Scientist: A tryptophan sits in one of the target's loops, two places from a glutamate, and a nanobody is modelled against that patch. The target is a cupin domain-containing protein from Achromobacter: MKLIQDSDEVETSMQGIAHRTIASHRDGLTGLSVWHQKIAVGMATPDHWHECSEVIVCEQGRGRVESDEGSLRFSAGMSVAIPGCVVHQIFNDGQDTLVIRGILAASPVEVFHPDGEPLPLPWIS

The starting nanobody, numbered sequentially rather than by an antibody scheme, is: DVQLVESGGGLVQPGGSLRLSCAASESILSLPNMAWYRQGPGEQRELVAVINIEGNTYYADSVKGRFTISRDNAKNMVYLLMSNLRPEDTAVYYCNRLKKEPWGQGTQVTVSS

This is the structural model for those sequences.
Amino acid sequence: MKLIQDSDEVETSMQGIAHRTIASHRDGLTGLSVWHQKIAVGMATPDHWHECSEVIVCEQGRGRVESDEGSLRFSAGMSVAIPGCVVHQIFNDGQDTLVIRGILAASPVEVFHPDGEPLPLPWIS
Amino acid sequence: DVQLVESGGGLVQPGGSLRLSCAASESILSLPNMAWYRQGPGEQRELVAVINIEGNTYYADSVKGRFTISRDNAKNMVYLLMSNLRPEDTAVYYCNRLKKEPWGQGTQVTVSS
């Protein structure tokens, strides 16, 4: 088992998104990933999907998840459960940085565009 | 290595139906994802449908509402039920573990008017 300390996210080529992989298969986990992300005001993730389920824990700010299943607004102290294979996009709807922790039921995580083409991540997943 | 064997293809008229089958060499309970791909003449292989271990599904827009992926864990099978077939659905269909080598031989589906 490993002790992992959170550190600052690294800005990525994905505009408006700073990312840190907290835990993954590189730490000896085979079925879990933990991501930590900061999303700048007015910015969003790409529209995307992955086969694994995900829980998004909001630590700071306000956001919105858009999907074919509807739209959910969330803020600090809330979590959003996203089933696998659901196309979704996460927006920062607030006036401050949106800070989220993603728990994904796979490691590594492969991400796809809505049309099923692989979406290359600017971080090692 | 997991071996996946596709079957059930054939010649069908537009508007018809087919059910494709995928037999796995080991239990599909240990396989988190199962997918169907297709490759038309002169085209690249494209993703058609995915089913994960929890039974959640993804469909390409071109087949949504017409195709249904399913799994039968007791029979160690994955299926693709294709309805309201169109000439554009003509392709070799492959069962796979979400873009993992090796690929099987596939099964030909031909929809001709």

Colleague: Every structure and binding change here is a computational prediction, not an observation. Initially, the nanobody's L47 and Y58 lie against the target's W49, while its N33, N52 and L98 meet the target's E51. Edits always name nanobody residues, and each round is compared with the incumbent, the best design so far.

Scientist: The first round is N52Y+N56W, in CDR2. N52 hydrogen-bonds to the backbone of the target's E51, and N56 grazes its P83, G84 and C85. What happens?

Colleague: Predicted binding is reduced, and the complex has no reliable placement. Two large rings may crowd the space the asparagines occupy.

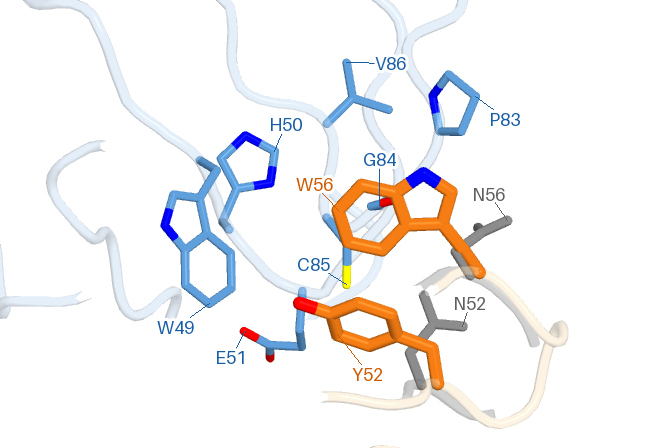
N52Y+N56W laid onto the earlier pose near target E51 and P83 to C85, with old side chains gray, new ones orange and target residues blue. Throughout, dashed lines are the polar contacts of just the one model drawn; the text counts only contacts that most of the models share.

Scientist: And Y58K+L98A? Y58 rests on the target's W49 and C85 and hydrogen-bonds to its P114 and G116 backbone. L98, in CDR3, lies against its E51 and F112.

Colleague: That underperforms in silico, with an uncertain pose. Both edits remove surface that meets a target aromatic ring, so either could be responsible.

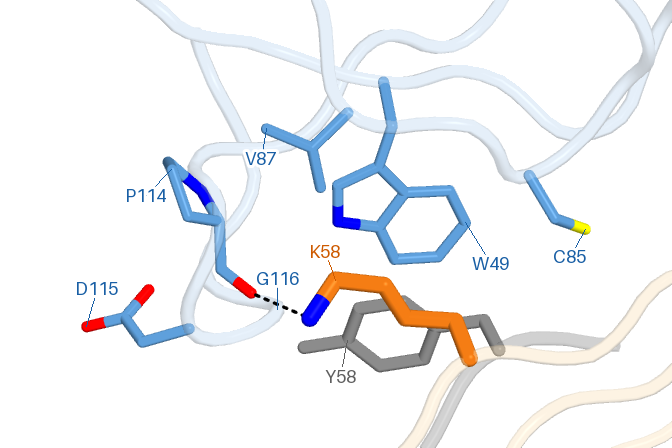
Y58K beside target W49, C85, P114 and G116.

Scientist: What about N33K+Y58W? N33, in CDR1, leans on the target's E51, and Y58 still spans W49, C85, P114 and G116.

Colleague: It is predicted to bind far more tightly and becomes the incumbent. K33 still contacts E51. W58 keeps W49, C85 and the P114 hydrogen bond, and packs against D115 and G116, though the G116 hydrogen bond goes. The nanobody's N56 also settles onto C85. The broader ring plausibly covers these loops better, but this round cannot separate the edits.

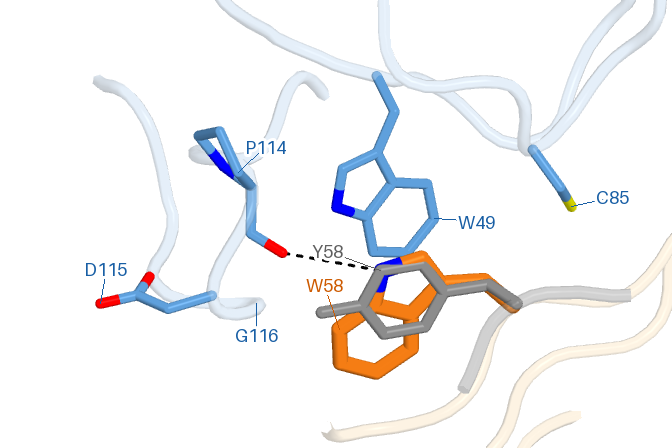
Y58W with target W49, C85 and P114 to G116.

Scientist: Next is L98V+K99R. L98 meets the target's E51 and F112, and K99 its P118.

Colleague: Predicted binding falls sharply. Both substitutions are conservative, yet no dependable pose emerges, so there are no contacts to explain it.

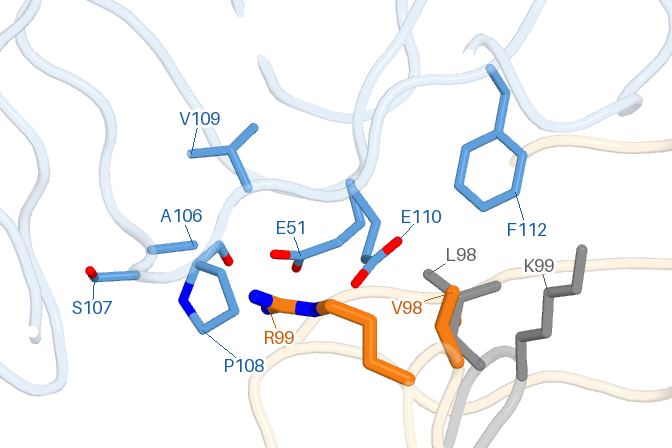
L98V+K99R laid onto the earlier pose near target E51, E110 and F112.

Scientist: How does E54Q+N56V fare? E54 only brushes the target's S53, while N56 sits on its C85.

Colleague: It is predicted to bind much more weakly, and its position is unresolved. Branched valine may suit this CDR2 turn less well than asparagine, though losing E54's charge could also matter.

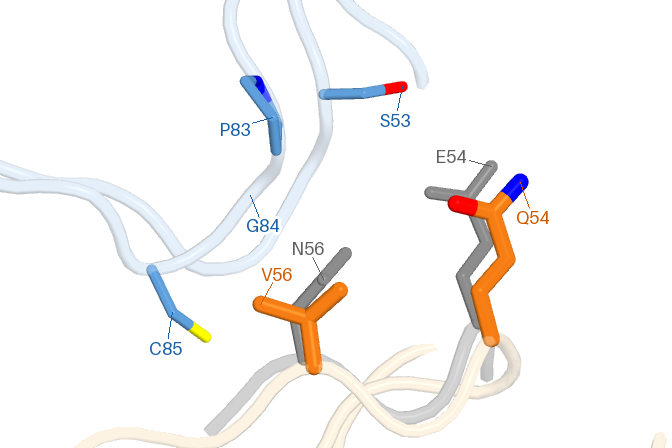
E54Q+N56V laid onto the earlier pose near target S53 and C85.

Scientist: And L29I+K33N? L29 has no lasting target contact, and K33 touches the target's E51.

Colleague: Predicted binding is essentially unchanged, so the incumbent stays. I29 makes no stable contact either, and N33 still meets E51. Since the lysine seems dispensable, Y58W probably supplies the earlier gain.

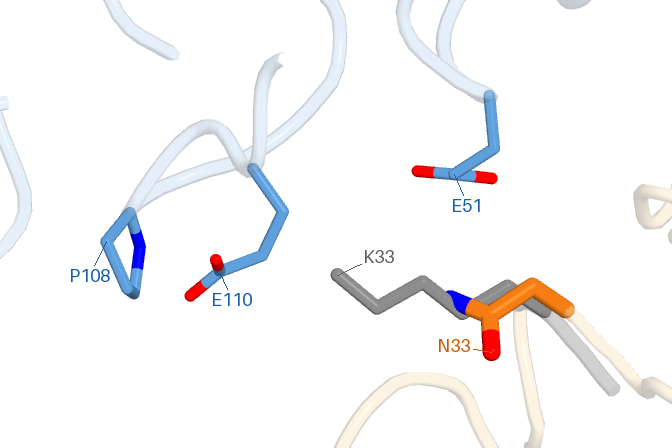
K33N near target E51, P108 and E110.

Scientist: Now L29I+L98V, pairing that noncontacting position with the leucine on the target's E51 and F112.

Colleague: This underperforms badly in silico, without a trustworthy pose. L29I appears harmless in the previous round, so suspicion falls on the shorter valine, at least in this sequence background.

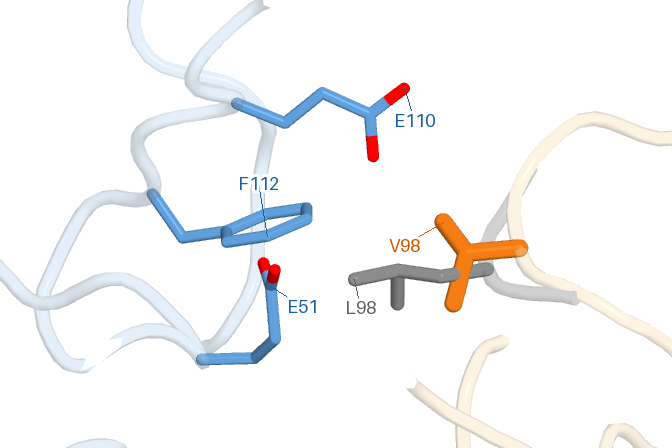
L98V beside target E51, E110 and F112.

Scientist: What of N52K+K99I? N52 bonds to the target's E51 backbone, and K99 lies on its P118.

Colleague: Predicted binding is greatly reduced, with no settled arrangement. Long lysine may be unable to reproduce asparagine's short-range hydrogen bond, and isoleucine removes a positive charge facing an acidic site.

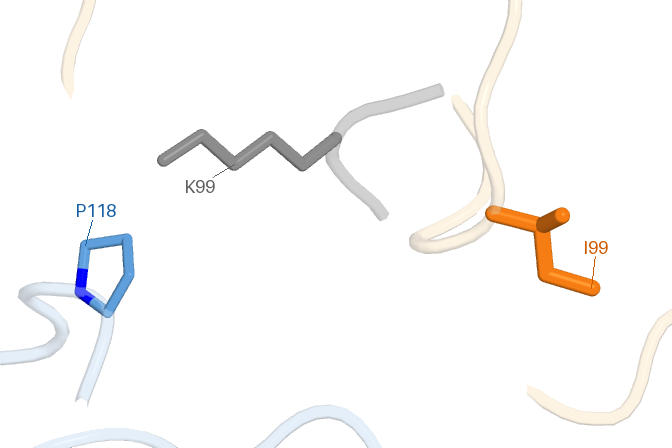
K99I laid onto the earlier pose beside target P118.

Scientist: Then N52S+E54M, changing that same backbone bond and the light touch on the target's S53?

Colleague: The variant is predicted to bind far more weakly and cannot be placed reliably. Serine may be too short for the bond. Tyrosine, lysine and serine at 52 all accompany losses, which suggests asparagine fits particularly well, although each comes with a second edit.

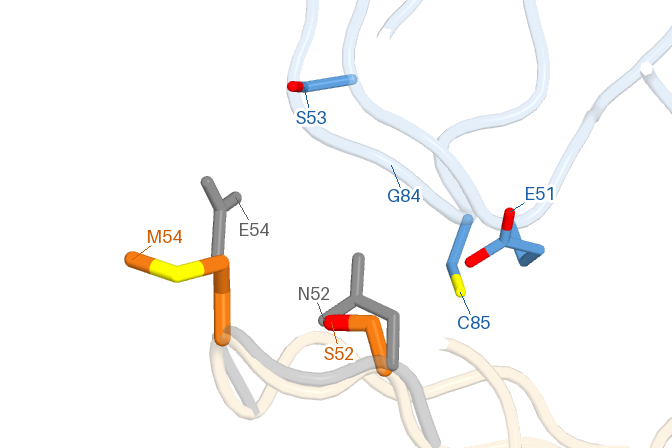
N52S+E54M laid onto the earlier pose near target E51, S53 and C85.

Scientist: Take W58Y+K99R. W58 covers the target's W49, C85, D115 and G116 and bonds to P114, while K99 touches P118.

Colleague: Predicted binding is reduced. Y58 regains the G116 hydrogen bond but loses D115. R99 keeps P118, reaches F112 and forms a salt bridge with E110. Those additions look useful, so the smaller ring at 58 is the likelier cost.

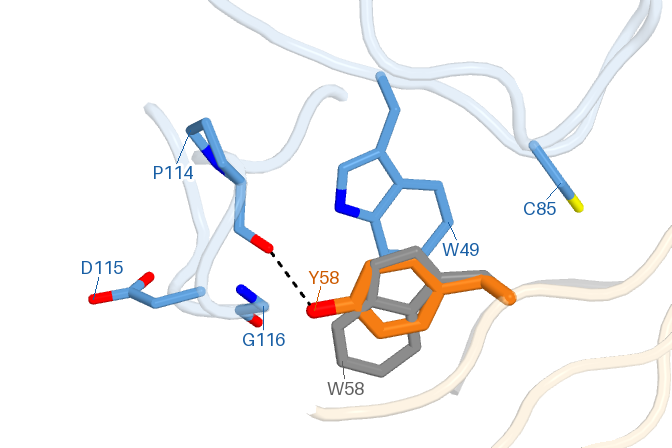
W58Y with target W49, C85 and P114 to G116.

Scientist: And L98F+K100R? L98 sits against the target's E51 and F112, whereas K100 has no consistent partner.

Colleague: It underperforms heavily in silico, and the pose is doubtful. Phenylalanine may be too bulky between E51 and F112, though the arginine's effect is not separated.

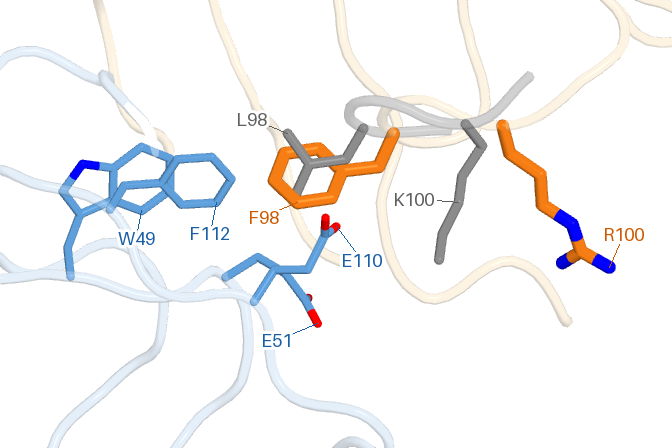
L98F+K100R near target W49, E51, E110 and F112.

Scientist: What does N56M+L98K do? N56 touches the target's C85, and L98 its E51 and F112.

Colleague: Predicted binding drops steeply, leaving no credible pose. Lysine might seem a match for E51, but it also puts a charge against F112, where a nonpolar group probably fits better. Methionine at 56 may add to the loss.

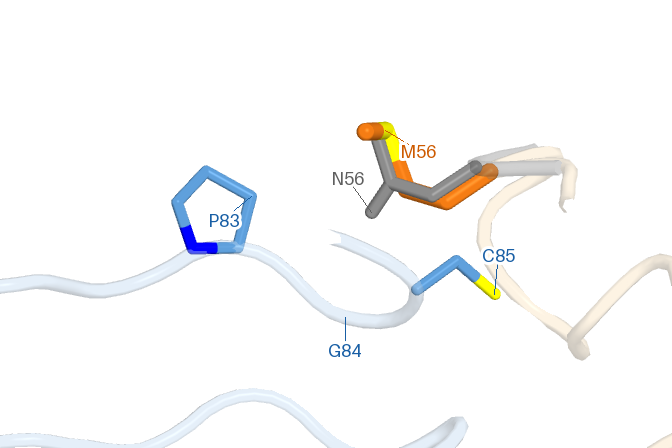
N56M beside target P83, G84 and C85.

Scientist: How about P32T+V50N? P32, in CDR1, skims the target's E51, and V50, in CDR2, rests on its W49.

Colleague: That is predicted to bind much more weakly, with the placement unclear. A polar amide is likely a poorer neighbour for W49, and removing proline could loosen CDR1.

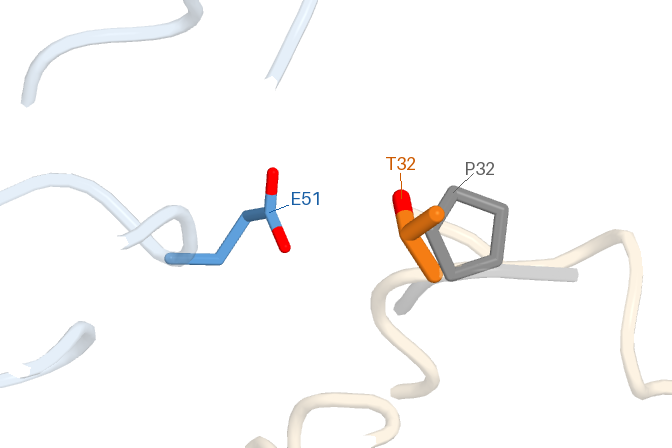
P32T laid onto the earlier pose near target E51.

Scientist: Now I28T+K99R. I28, in CDR1, makes no persistent contact, and K99 meets the target's P118.

Colleague: This outperforms in silico and becomes the incumbent. T28 has no regular partner, while R99 again bridges to E110 and lies against F112 and P118. Arginine's long, flat-ended side chain can pair with an acid while covering nonpolar surface. It is the likelier contributor, though I28T may act indirectly.

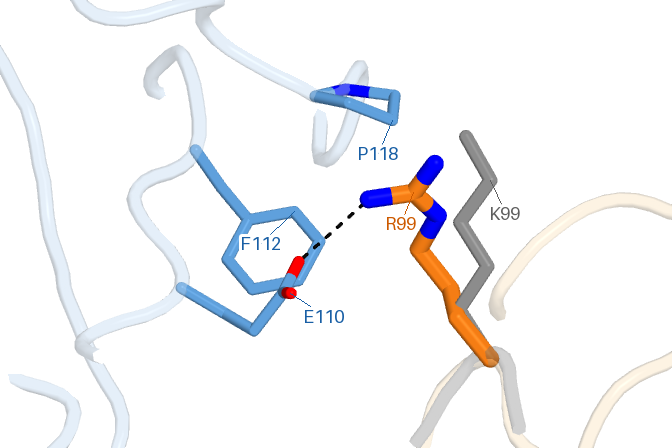
K99R with target E110, F112 and P118.

Scientist: What about K33N+L98V? In this incumbent, K33 both touches the target's E51 and forms a salt bridge with it, and L98 contacts E51 and F112.

Colleague: Predicted binding is improved, making this the incumbent. N33 hydrogen-bonds to E51 and V98 keeps both of leucine's partners, although N56 and W58 lose their packing on C85. Both earlier L98V variants carry K33 and I28, so valine's value seems to depend on context. Perhaps N33 and V98 fit around E51 better together, but the contacts don't establish that.

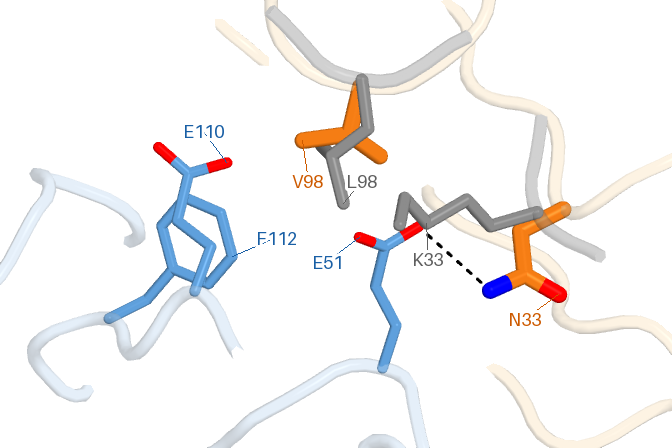
K33N+L98V around target E51, E110 and F112.

Scientist: And T57D+R99L? T57, in CDR2, is in marginal contact with the target's C85. R99 lies against E110, F112 and P118 and holds the E110 salt bridge.

Colleague: It is predicted to bind far more weakly. D57 still only grazes C85. L99 touches E110 and F112 but loses P118 and the salt bridge. That probably matters, and both edits also make the nanobody more negative against an acidic surface.

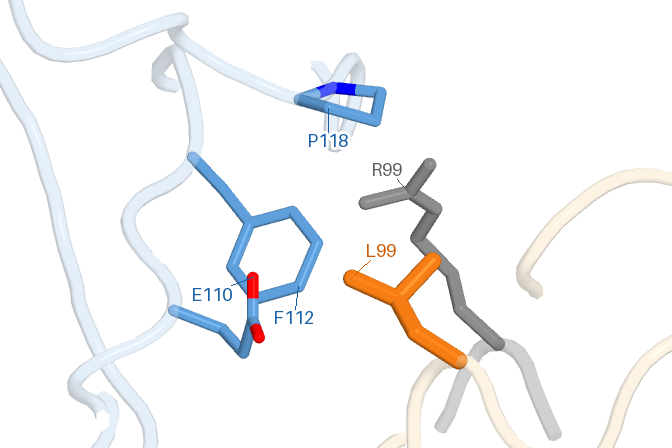
R99L beside target E110, F112 and P118.

Scientist: What happens with L31G+M34I, at two CDR1 positions without stable target contacts?

Colleague: Predicted binding is reduced. Neither new residue engages the target, so contacts don't explain it. Altered loop flexibility or internal packing might.

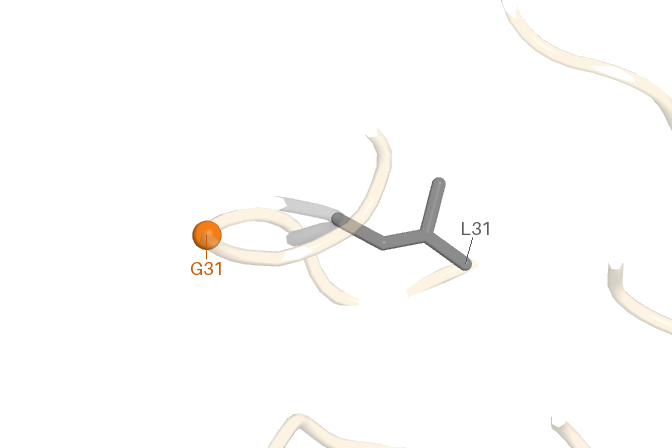
L31G with the old binder laid onto the new pose and no target residue close enough to draw.

Scientist: Which design comes out best overall?

Colleague: The one carrying I28T+Y58W+L98V+K99R, with N33 restored. It is predicted to bind far more tightly than the start, and its modelled interface is moderately confident. Its sequence is: DVQLVESGGGLVQPGGSLRLSCAASESTLSLPNMAWYRQGPGEQRELVAVINIEGNTWYADSVKGRFTISRDNAKNMVYLLMSNLRPEDTAVYYCNRVRKEPWGQGTQVTVSS

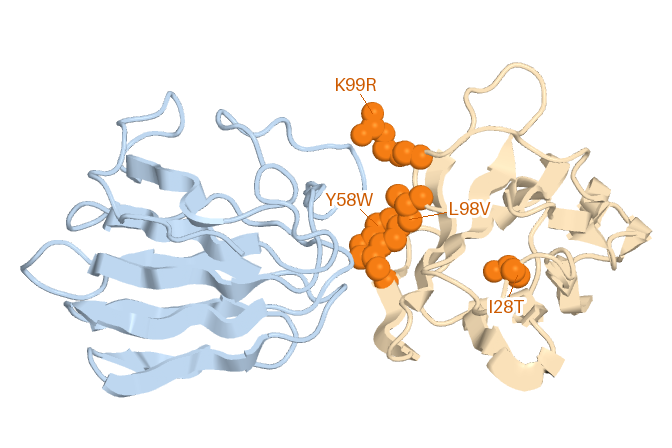
The final complex, with the target pale blue, the nanobody pale orange and side chains that differ from the start as orange spheres.

Scientist: So what does this target want from a binder?

Colleague: The predictions favor nonpolar cover for the target's W49, from the nanobody's L47, V50 and W58, with that tryptophan also reaching the P114 to G116 loop. They favor asparagines at 33 and 52 for hydrogen bonds to the target's E51, the latter to its backbone. Position 98 suits an aliphatic side chain between E51 and F112: leucine, or valine in the setting of T28, N33 and R99. At 99 they favor arginine, pairing with E110 and covering F112 and P118.

They disfavor replacing N52 or N56, shrinking W58, making 50 polar, putting alanine, phenylalanine or lysine at 98, or removing the charge at 99. Even noncontacting CDR1 residues deserve caution. Since every round pairs two edits, these single-position preferences remain inferences.